Side-chain changes in an antibody modelled against a DUF7742 protein

The starting design was an antibody Fv that met its target through heavy CDR-H2 and CDR-H3 and light CDR-L2 and CDR-L3. The target was a DUF7742 domain-containing protein from unclassified Rhodobacterales, possibly just one domain of it. All structures and outcomes here are computer predictions, and none was checked by experiment.

Target sequence: MRAASGAELLLLARCLSRLPVGKRESVATAIIVETQVAADHLRQTGRLHPFGDGSLLARCHQLSPPPEPVTLDREGLHCVILAAEVLLRHSDP

Starting design: VH: QVQLKESGPGLVAPSQSLSITCTVSGLLDTNTLLNWVRQPPGKGLEWLGMISYDGNEEYNSTLKSRLSISKDNSKSQIFLKMNSLQTIDDARYYCVRVTLNFQSIDYWGQGTLVTVSA VL: QAVVTQESALTTSPGETVTLTCRSSTGAVTNAAYDNWVQEKPDHLFTGLIGAFDDRLPGVPARFSGSLIGDKAALTITGAQTEDEAIYFCALYKNLKLVFGGGTKLTVL

The two are predicted to dock like this:
Amino acid sequence: MRAASGAELLLLARCLSRLPVGKRESVATAIIVETQVAADHLRQTGRLHPFGDGSLLARCHQLSPPPEPVTLDREGLHCVILAAEVLLRHSDP
Amino acid sequence: QVQLKESGPGLVAPSQSLSITCTVSGLLDTNTLLNWVRQPPGKGLEWLGMISYDGNEEYNSTLKSRLSISKDNSKSQIFLKMNSLQTIDDARYYCVRVTLNFQSIDYWGQGTLVTVSA
Amino acid sequence: QAVVTQESALTTSPGETVTLTCRSSTGAVTNAAYDNWVQEKPDHLFTGLIGAFDDRLPGVPARFSGSLIGDKAALTITGAQTEDEAIYFCALYKNLKLVFGGGTKLTVL
């Protein structure tokens, strides 16, 4: 999986914010894995996967993310932290 | 609301081909993955394969050589073709919708019974 | 090739809480996003109950809930009713491929 942009980090956090707190980590993990599957598919076959082009941008938009908030409250900041932690766990050293 | 209705031949001779049509009424968009599932008499469920809105196909690896899934978007129809039927292929065959976004199995057809008779 | 394992049969009584489990041969069901639960009632009537990420599908009674218990997916019926007597399948959806468990026959006496 290629490195996520700052905008993609925030987009992932927005997707998580609409979910019950207890589901957020497992959904974030699934989104990242599915994004990686799509990236590998495009690399190996030259064709788009149903999950998109291998970007977080493409996969996250399939989940109908809520609008970008005017400000980040405490809950929004927790979603950004969680998104960053999950991305870090799936990044290559 | 999505409704799925399977239409098949009922009785098929051994070694012949099976063709089943799934007619979809309601939502057929990029969020739709149409799957084929069968249930042999008195047994559990076996996934056969699927087709995405954009035409991507996936198949059960043990049956792949005998299966073909296709679609006709103008008629809102998905097709299953299975070759070289044997009595082990006796089952009720179902068309099943799975969502792309959260991968939920949310709509089932009534199924169509297929019997392979000597 | 993944094998999905469920209890073959369970018996409960009206008003009791019962939990069905679902185990994968390829490892822990730690990605709850992959597990689905489906109910089969007599005359081959199939109804989705729990979608991925423990999402209760529309029209499904609140007594049905999905969760993870250890390394297994779980379906809990809180306050079972006689109409809940059915066969319950779990399904793991991974990389656009489905694998069904063998089904659990739930008897409510």
């Amino acid at each position: 999986m290629r490195a996520a942009s700052g905008a993609e980090l925030l987009l992932l956090a927005r997707c998580l914010s609409r979910l019950p707190v207890g589901k957020r980590e497992s959904v974030a993990t699934a989104i990242i894995v599915e994004t990686q599957v799509a990236a590998d598919h495009l690399r190996q076959t030259g064709r788009l996967h149903p999950f998109g082009d291998g970007s977080l941008l493409a996969r996250c938009h399939q989940l109908s993310p809520p609008p970008e908030p005017v400000t980040l409250d405490r809950e929004g900041l927790h979603c950004v932290i969680l998104a960053a932690e999950v991305l870090l766990r799936h990044s290559d050293p | 609301q999505v409704q799925l209705k399977e239409s098949g031949p009922g009785l098929v001779a051994p070694s012949q081909s099976l063709s089943i049509t799934c007619t979809v009424s309601g939502l057929l968009d990029t969020n739709t993955l149409l799957n084929w599932v069968r249930q042999p008499p008195g047994k559990g469920l076996e996934w056969l394969g699927m087709i995405s809105y954009d035409g991507n196909e996936e198949y059960n690896s043990t049956l792949k050589s005998r299966l073909s899934i296709s679609k006709d978007n103008s008629k809102s129809q998905i097709f299953l073709k299975m070759n070289s039927l044997q009595t082990i292929d006796d089952a009720r065959y179902y068309c099943v919708r799975v969502t792309l976004n959260f991968q939920s199995i949310d709509y089932w057809g009534q199924g169509t019974l297929v019997t392979v008779s000597a | 090739q993944a094998v999905v394992t469920q209890e073959s049969a369970l018996t409960t009584s009206p008003g009791e809480t019962v939990t069905l489990t679902c185990r994968s041969s390829t490892g822990a069901v730690t990605n709850a996003a992959y597990d689905n639960w489906v109910q089969e009632k007599p005359d081959h009537l199939f109804t989705g109950l729990i979608g991925a990420f423990d999402d209760r599908l529309p029209g499904v009674p609140a007594r049905f809930s999905g969760s993870l218990i250890g390394d297994k997916a779980a379906l809990t019926i809180t306050g079972a009713q006689t109409e809940d007597e059915a066969i319950y399948f779990c399904a793991l959806y991974k990389n656009l491929k489905l694998v069904f468990g063998g089904g659990t026959k739930l008897t409510v006496l």

Numbering runs sequentially along each chain, and antibody residues are marked heavy or light. Heavy S52, N56 and L100 gathered around P50 in a target loop, while light L96 covered target H49, P50 and F51. Heavy L100 and N101 made backbone hydrogen bonds to target R59, and heavy F102 rested against target L63. Heavy Q103 hydrogen-bonded to target E34 and touched F51. Light F53 lay along target helix residues S26, V27 and A30, with a backbone hydrogen bond to K23. Each mutant was compared with the parent sequence, meaning the best design up to that point.

Heavy Q103→Y greatly reduced predicted binding. Tyrosine kept the hydrogen bond to target E34 and the contact with F51, and light D54 gained a salt bridge to target K23. However, heavy N101 lost its backbone bond to target R59, suggesting that the rigid ring disturbed the neighbouring part of CDR-H3.

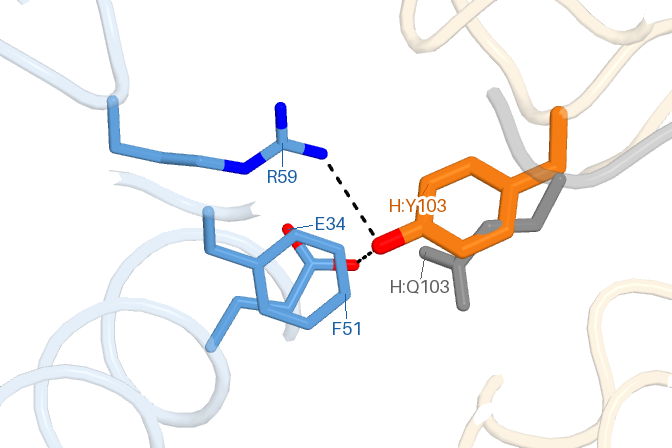
Heavy Q103→Y with target E34, F51 and R59, showing the old side chain in gray, the new one in orange and target residues in blue. In every panel, a dashed line is a polar contact in that particular model; a bond that most other predictions lack is treated as absent in the text.

With heavy N101→I, predicted binding was reduced. The backbone bond to target R59 survived, and isoleucine added contact with target L63. These contacts did not explain the decline.

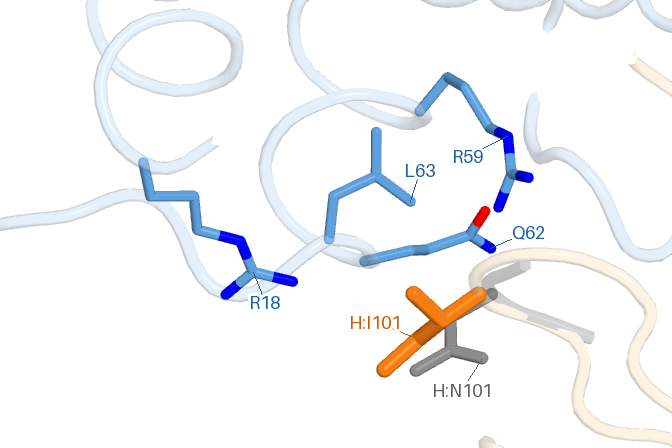
Heavy N101→I near target R18, R59, Q62 and L63.

Heavy L100→P reduced predicted binding. Proline kept the backbone bond to target R59 but gave up leucine's contacts with P50 and F51. The pose shifted, bringing heavy L33 against target P50 and breaking the bond from heavy N101 to R59. Proline probably offered too little reach and too stiff a backbone for this position.

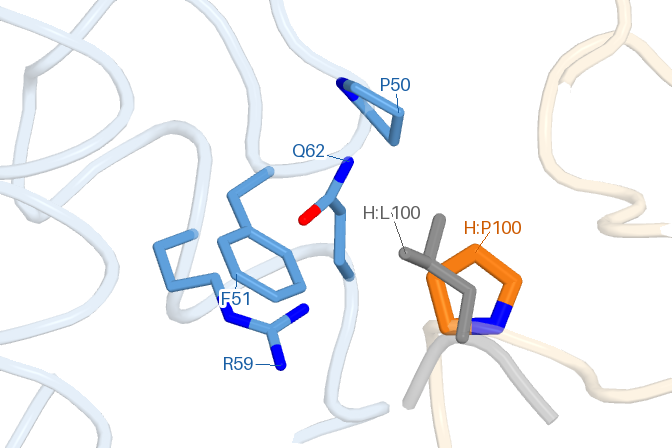
Heavy L100→P with target P50, F51, R59 and Q62.

For heavy F102→L, the prediction was reduced binding. Phenylalanine had rested against target L63, whereas leucine met V27 instead. Both side chains are hydrophobic, so the larger, flatter ring may simply have filled the space better.

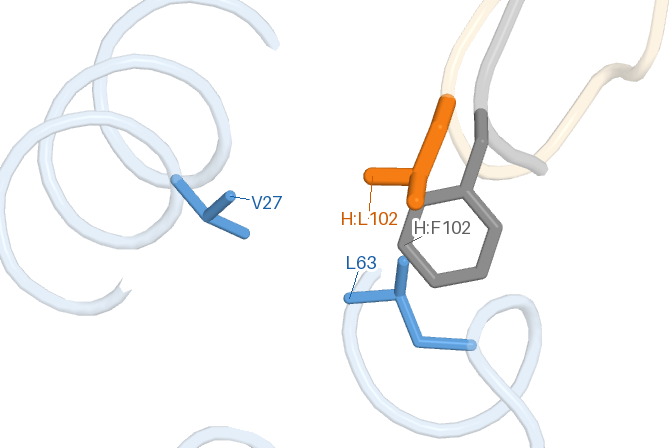
Heavy F102→L beside target V27 and L63.

Heavy N56→D together with heavy N101→R sharply reduced predicted binding. The mutant could not be placed reliably on the target, so its contacts were unknown. The mutations put charges where neutral residues had met target P50 and R59. Either could have been unfavorable, but their effects could not be separated.

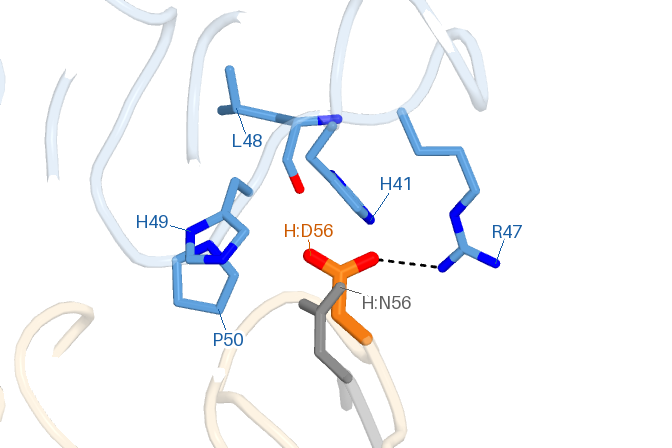
Heavy N56→D with target H41, R47, H49 and P50.

The pairing of heavy S52→I and heavy L100→W left predicted binding essentially unchanged. Isoleucine touched target P50, as serine had. Tryptophan lost leucine's hold on target P50, F51 and R59 and only grazed R59 and L63. The antibody took a different pose, so the tie said little about either mutation in the original arrangement.

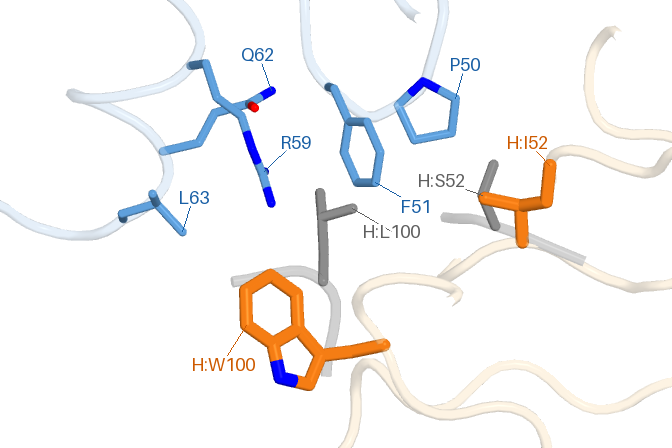
Heavy L100→W and S52→I near target P50, F51, R59, Q62 and L63.

Predicted binding was about the same with heavy N56→Q. The longer amide still lay against target P50, and heavy L100 picked up contact with target Q62. Extra length with the same polar chemistry seemed to offer little, and the starting design remained the parent sequence.

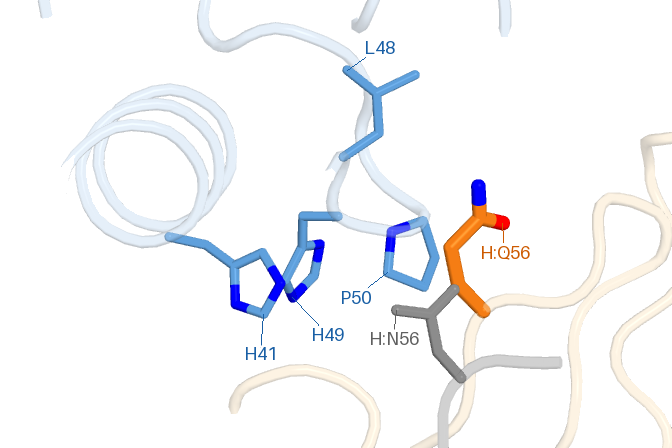
Heavy N56→Q beside target H41, L48, H49 and P50.

Light D55→N reduced predicted binding. Aspartate had only brushed target K23, whereas asparagine formed a hydrogen bond to it. A negative charge can attract lysine without close contact, and losing that attraction may have cost more than the new bond returned.

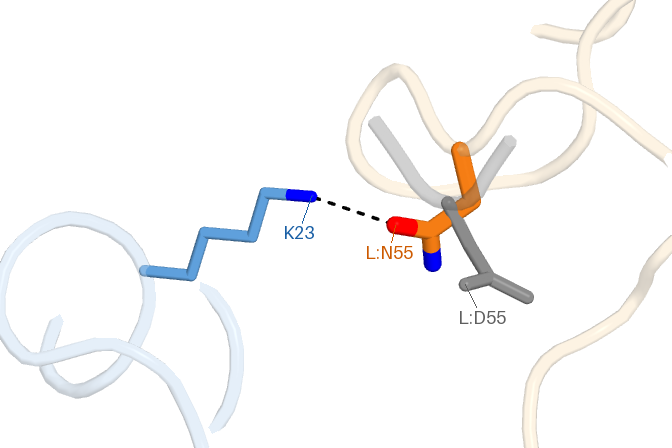
Light D55→N near target K23.

Light N31→T improved predicted binding. Neither residue at this CDR-L1 position touched the target consistently, so the effect appeared indirect. Target K23 gained a salt bridge from light D35 and a backbone hydrogen bond from light A52. Light F53 gained contact with target L19 and left A30, while heavy L100 lost its backbone bond to target R59. Threonine may have helped the light loops settle around the lysine. This mutant became the parent sequence.

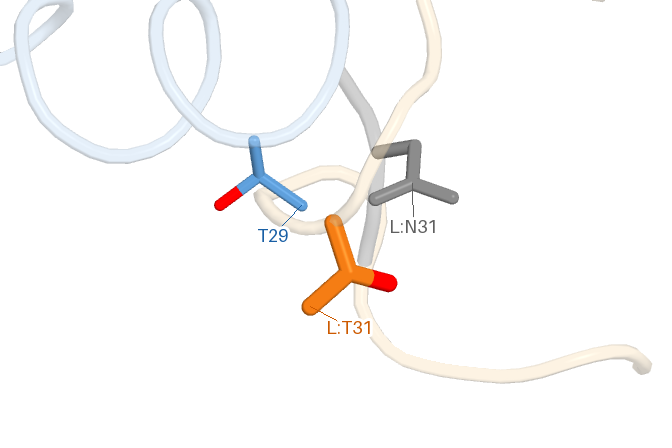
Light N31→T with target T29.

Combining heavy S52→E with light L96→Y greatly reduced predicted binding, and no dependable pose emerged. In the parent sequence, the serine lightly touched target P50 and the leucine covered target H49, P50 and F51. Added charge or bulk may have crowded this loop, though neither mutation could be singled out.

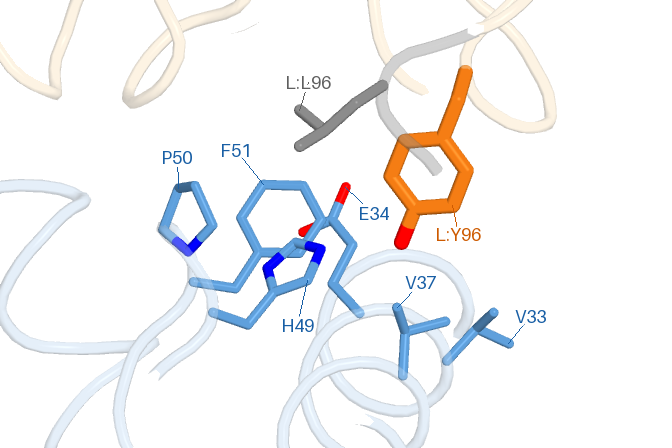
Light L96→Y near target V37, H49, P50 and F51.

With heavy N56→L, predicted binding improved. Leucine lay against target P50 just as asparagine had, so the difference probably came from the kind of surface it offered. Proline's hydrocarbon ring suits a nonpolar neighbour, which would also explain why glutamine had brought no gain. The mutation joined light N31→T in the parent sequence.

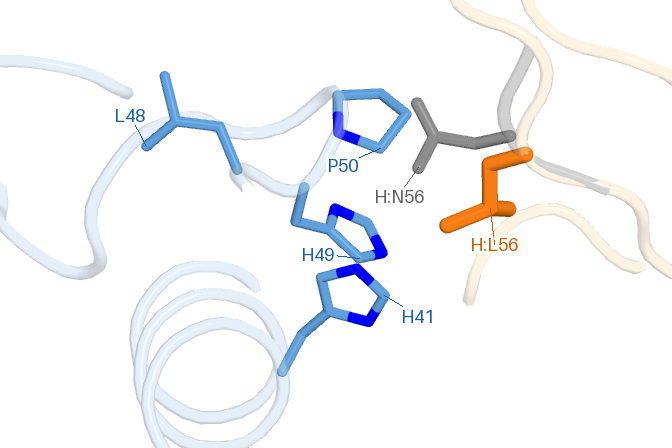
Heavy N56→L beside target H41, L48, H49 and P50.

Heavy N101→G with light L96→Y reduced predicted binding by a wide margin. Glycine retained the backbone bond to target R59. Tyrosine reached target V37 and hydrogen-bonded to H49, keeping F51 but leaving P50. New hydrogen bonds also linked heavy D54 to target R47 and light Y34 to target R59. A looser CDR-H3 or poorer coverage of the proline might have outweighed these additions, but the contacts gave no clear answer.

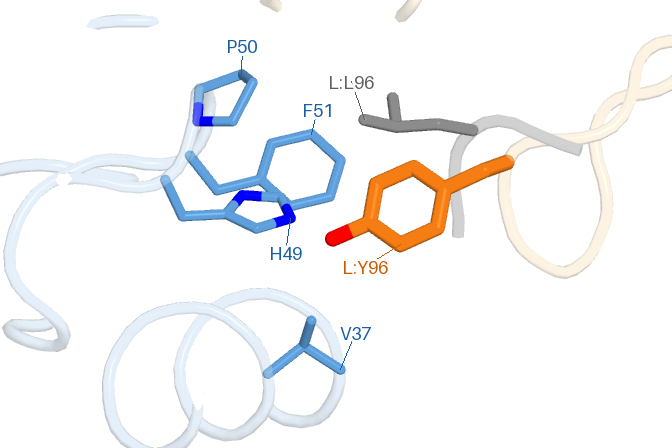
Light L96→Y with target V37, H49, P50 and F51.

Heavy Q103→M with light F53→A improved predicted binding. Methionine gave up the hydrogen bond to target E34 and only skimmed F51 and R59. Alanine lost the ring's close contacts with target L19 and V27, lightly touching R18, L19 and P20. The gains came elsewhere, as heavy N101 hydrogen-bonded to target R18 and S64 and heavy L100 met target Q62. The pair may have made room for CDR-H3 to seat better. Neither mutation was tested alone, and both entered the parent sequence.

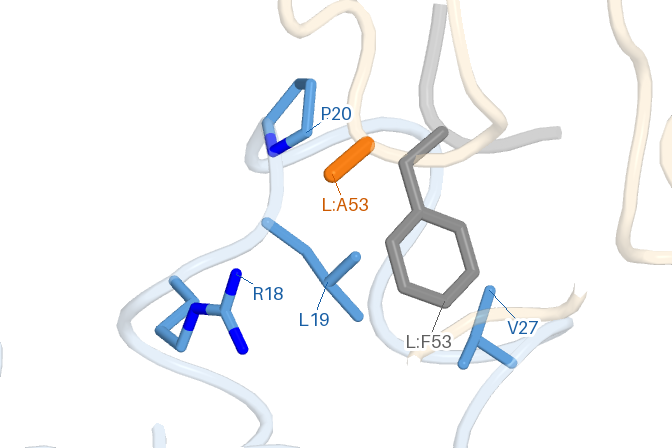
Light F53→A near target R18, L19, P20 and V27.

A large reduction in predicted binding followed light Y34→R. Tyrosine had lain against target A30 and E34 while hydrogen-bonding to E34 and R59. Arginine formed a salt bridge with E34 but placed its positive charge close to R59, and heavy N101 lost its bonds to target R18 and S64. With opposite charges side by side on the target, a neutral group able to bond to both was probably the better match.

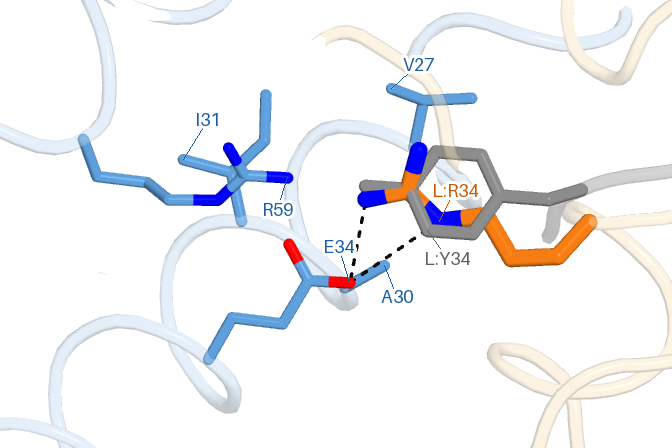
Light Y34→R with target A30, E34 and R59.

Light Y34→H also greatly reduced predicted binding. Histidine preserved the contacts with target A30 and E34, including the hydrogen bond to E34, but made no bond to R59. Heavy N101 again lost target R18. Since histidine avoided arginine's like-charge pairing and still fared poorly, tyrosine's link between E34 and R59 looked like the important feature.

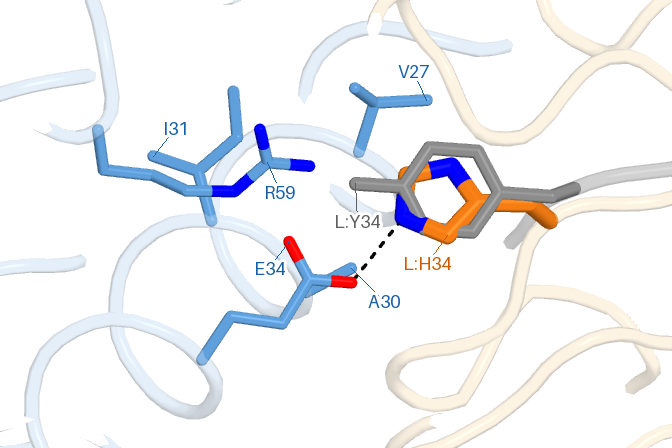
Light Y34→H with target A30, E34 and R59.

Heavy S52→I on its own strongly reduced predicted binding. Both residues touched target P50, and the contacts revealed no cause. The branched side chain may have been too bulky here. Its earlier neutral showing had involved another parent sequence, an accompanying tryptophan and a different pose.

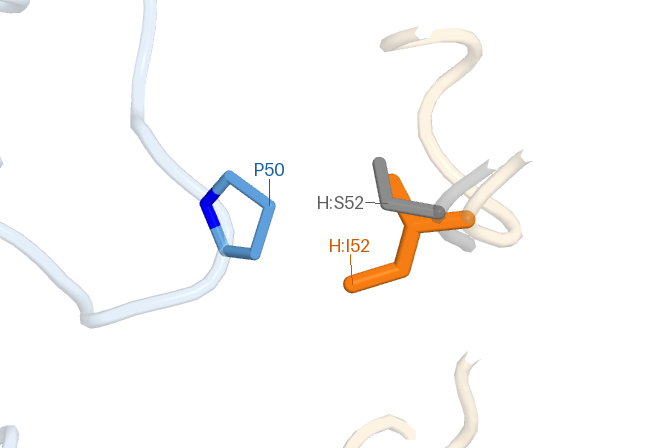
Heavy S52→I beside target P50.

Light Y34→H combined with light D54→Y reduced predicted binding, though less than the histidine alone had. Histidine again lacked the bond to target R59, and heavy N101 lost its bonds to target R18 and S64. The new tyrosine kept contact with target P20 and lay against K23 in place of the salt bridge. It thus appeared to offset part of the loss, perhaps by covering the lysine's hydrocarbon stem.

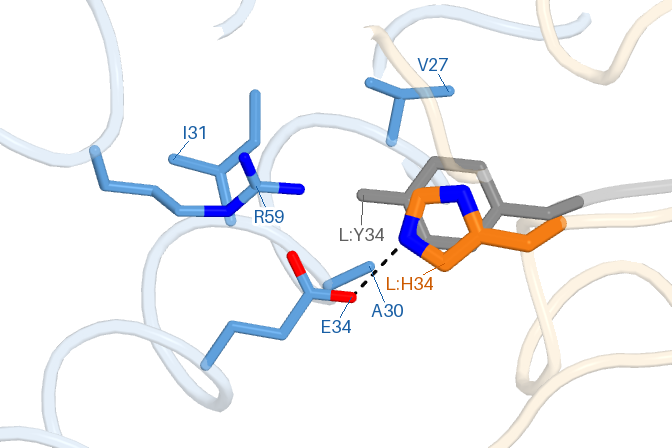
Light Y34→H near target V27, A30, E34 and R59.

Predicted binding was greatly reduced by light A53→T with light N95→L. Threonine lost alanine's faint contacts with target R18, L19 and P20, while leucine pressed on target V37, which asparagine had only grazed. Light T31 gained contact with target K23 and S26, but heavy N101 lost target R18, and heavy F102 left both R18 and L19. Either mutation could have drawn CDR-H3 away from that edge of the site.

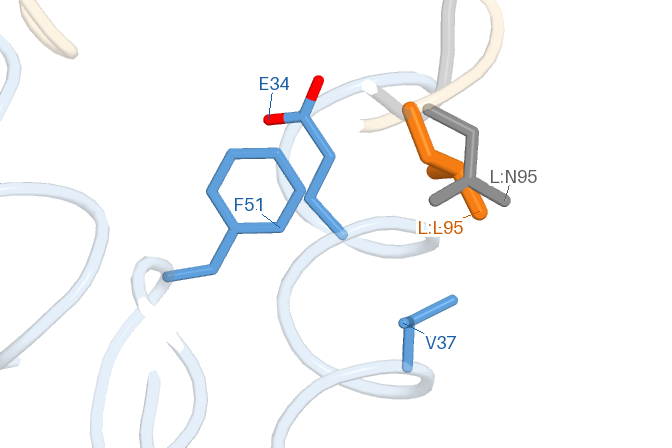
Light N95→L with target E34, V37 and F51.

The best design carried heavy N56→L and Q103→M with light N31→T and F53→A. Its predicted binding was greatly improved over the start, and its interface was modelled with confidence.

Final design: VH: QVQLKESGPGLVAPSQSLSITCTVSGLLDTNTLLNWVRQPPGKGLEWLGMISYDGLEEYNSTLKSRLSISKDNSKSQIFLKMNSLQTIDDARYYCVRVTLNFMSIDYWGQGTLVTVSA VL: QAVVTQESALTTSPGETVTLTCRSSTGAVTTAAYDNWVQEKPDHLFTGLIGAADDRLPGVPARFSGSLIGDKAALTITGAQTEDEAIYFCALYKNLKLVFGGGTKLTVL

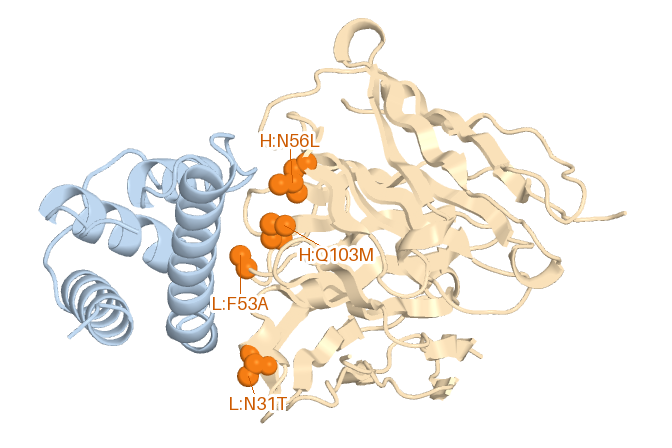
The final complex, with the target in pale blue, the antibody in pale orange and side chains that differ from the start as orange spheres.

Taken together, the predictions favored a close, largely nonpolar fit around the target's H49, P50 and F51 loop, supplied by leucines at heavy 56, heavy 100 and light 96 and a small serine at heavy 52. Along the target helices, they favored tyrosine at light 34 to link E34 with R59. They also favored asparagine at heavy 101 to bond with target R18 and S64, and phenylalanine at heavy 102 to cover target R18, L19, V27 and L63. Target K23 was well served by the aspartates at light 35, 54 and 55, although position 54 might accept an aromatic ring. Threonine at light 31, and the pairing of alanine at light 53 with methionine at heavy 103, seemed to help by positioning other residues.

The predictions argued against replacing light Y34, placing positive charge beside target R59, neutralizing light D55, or using proline at heavy 100 or tyrosine at heavy 103. Extra bulk at heavy 52 or light 96 was also suspect, though the latter was tried only alongside other mutations. A new contact was a poor guide by itself, and the changes favored most were those that suited the surrounding interface as well.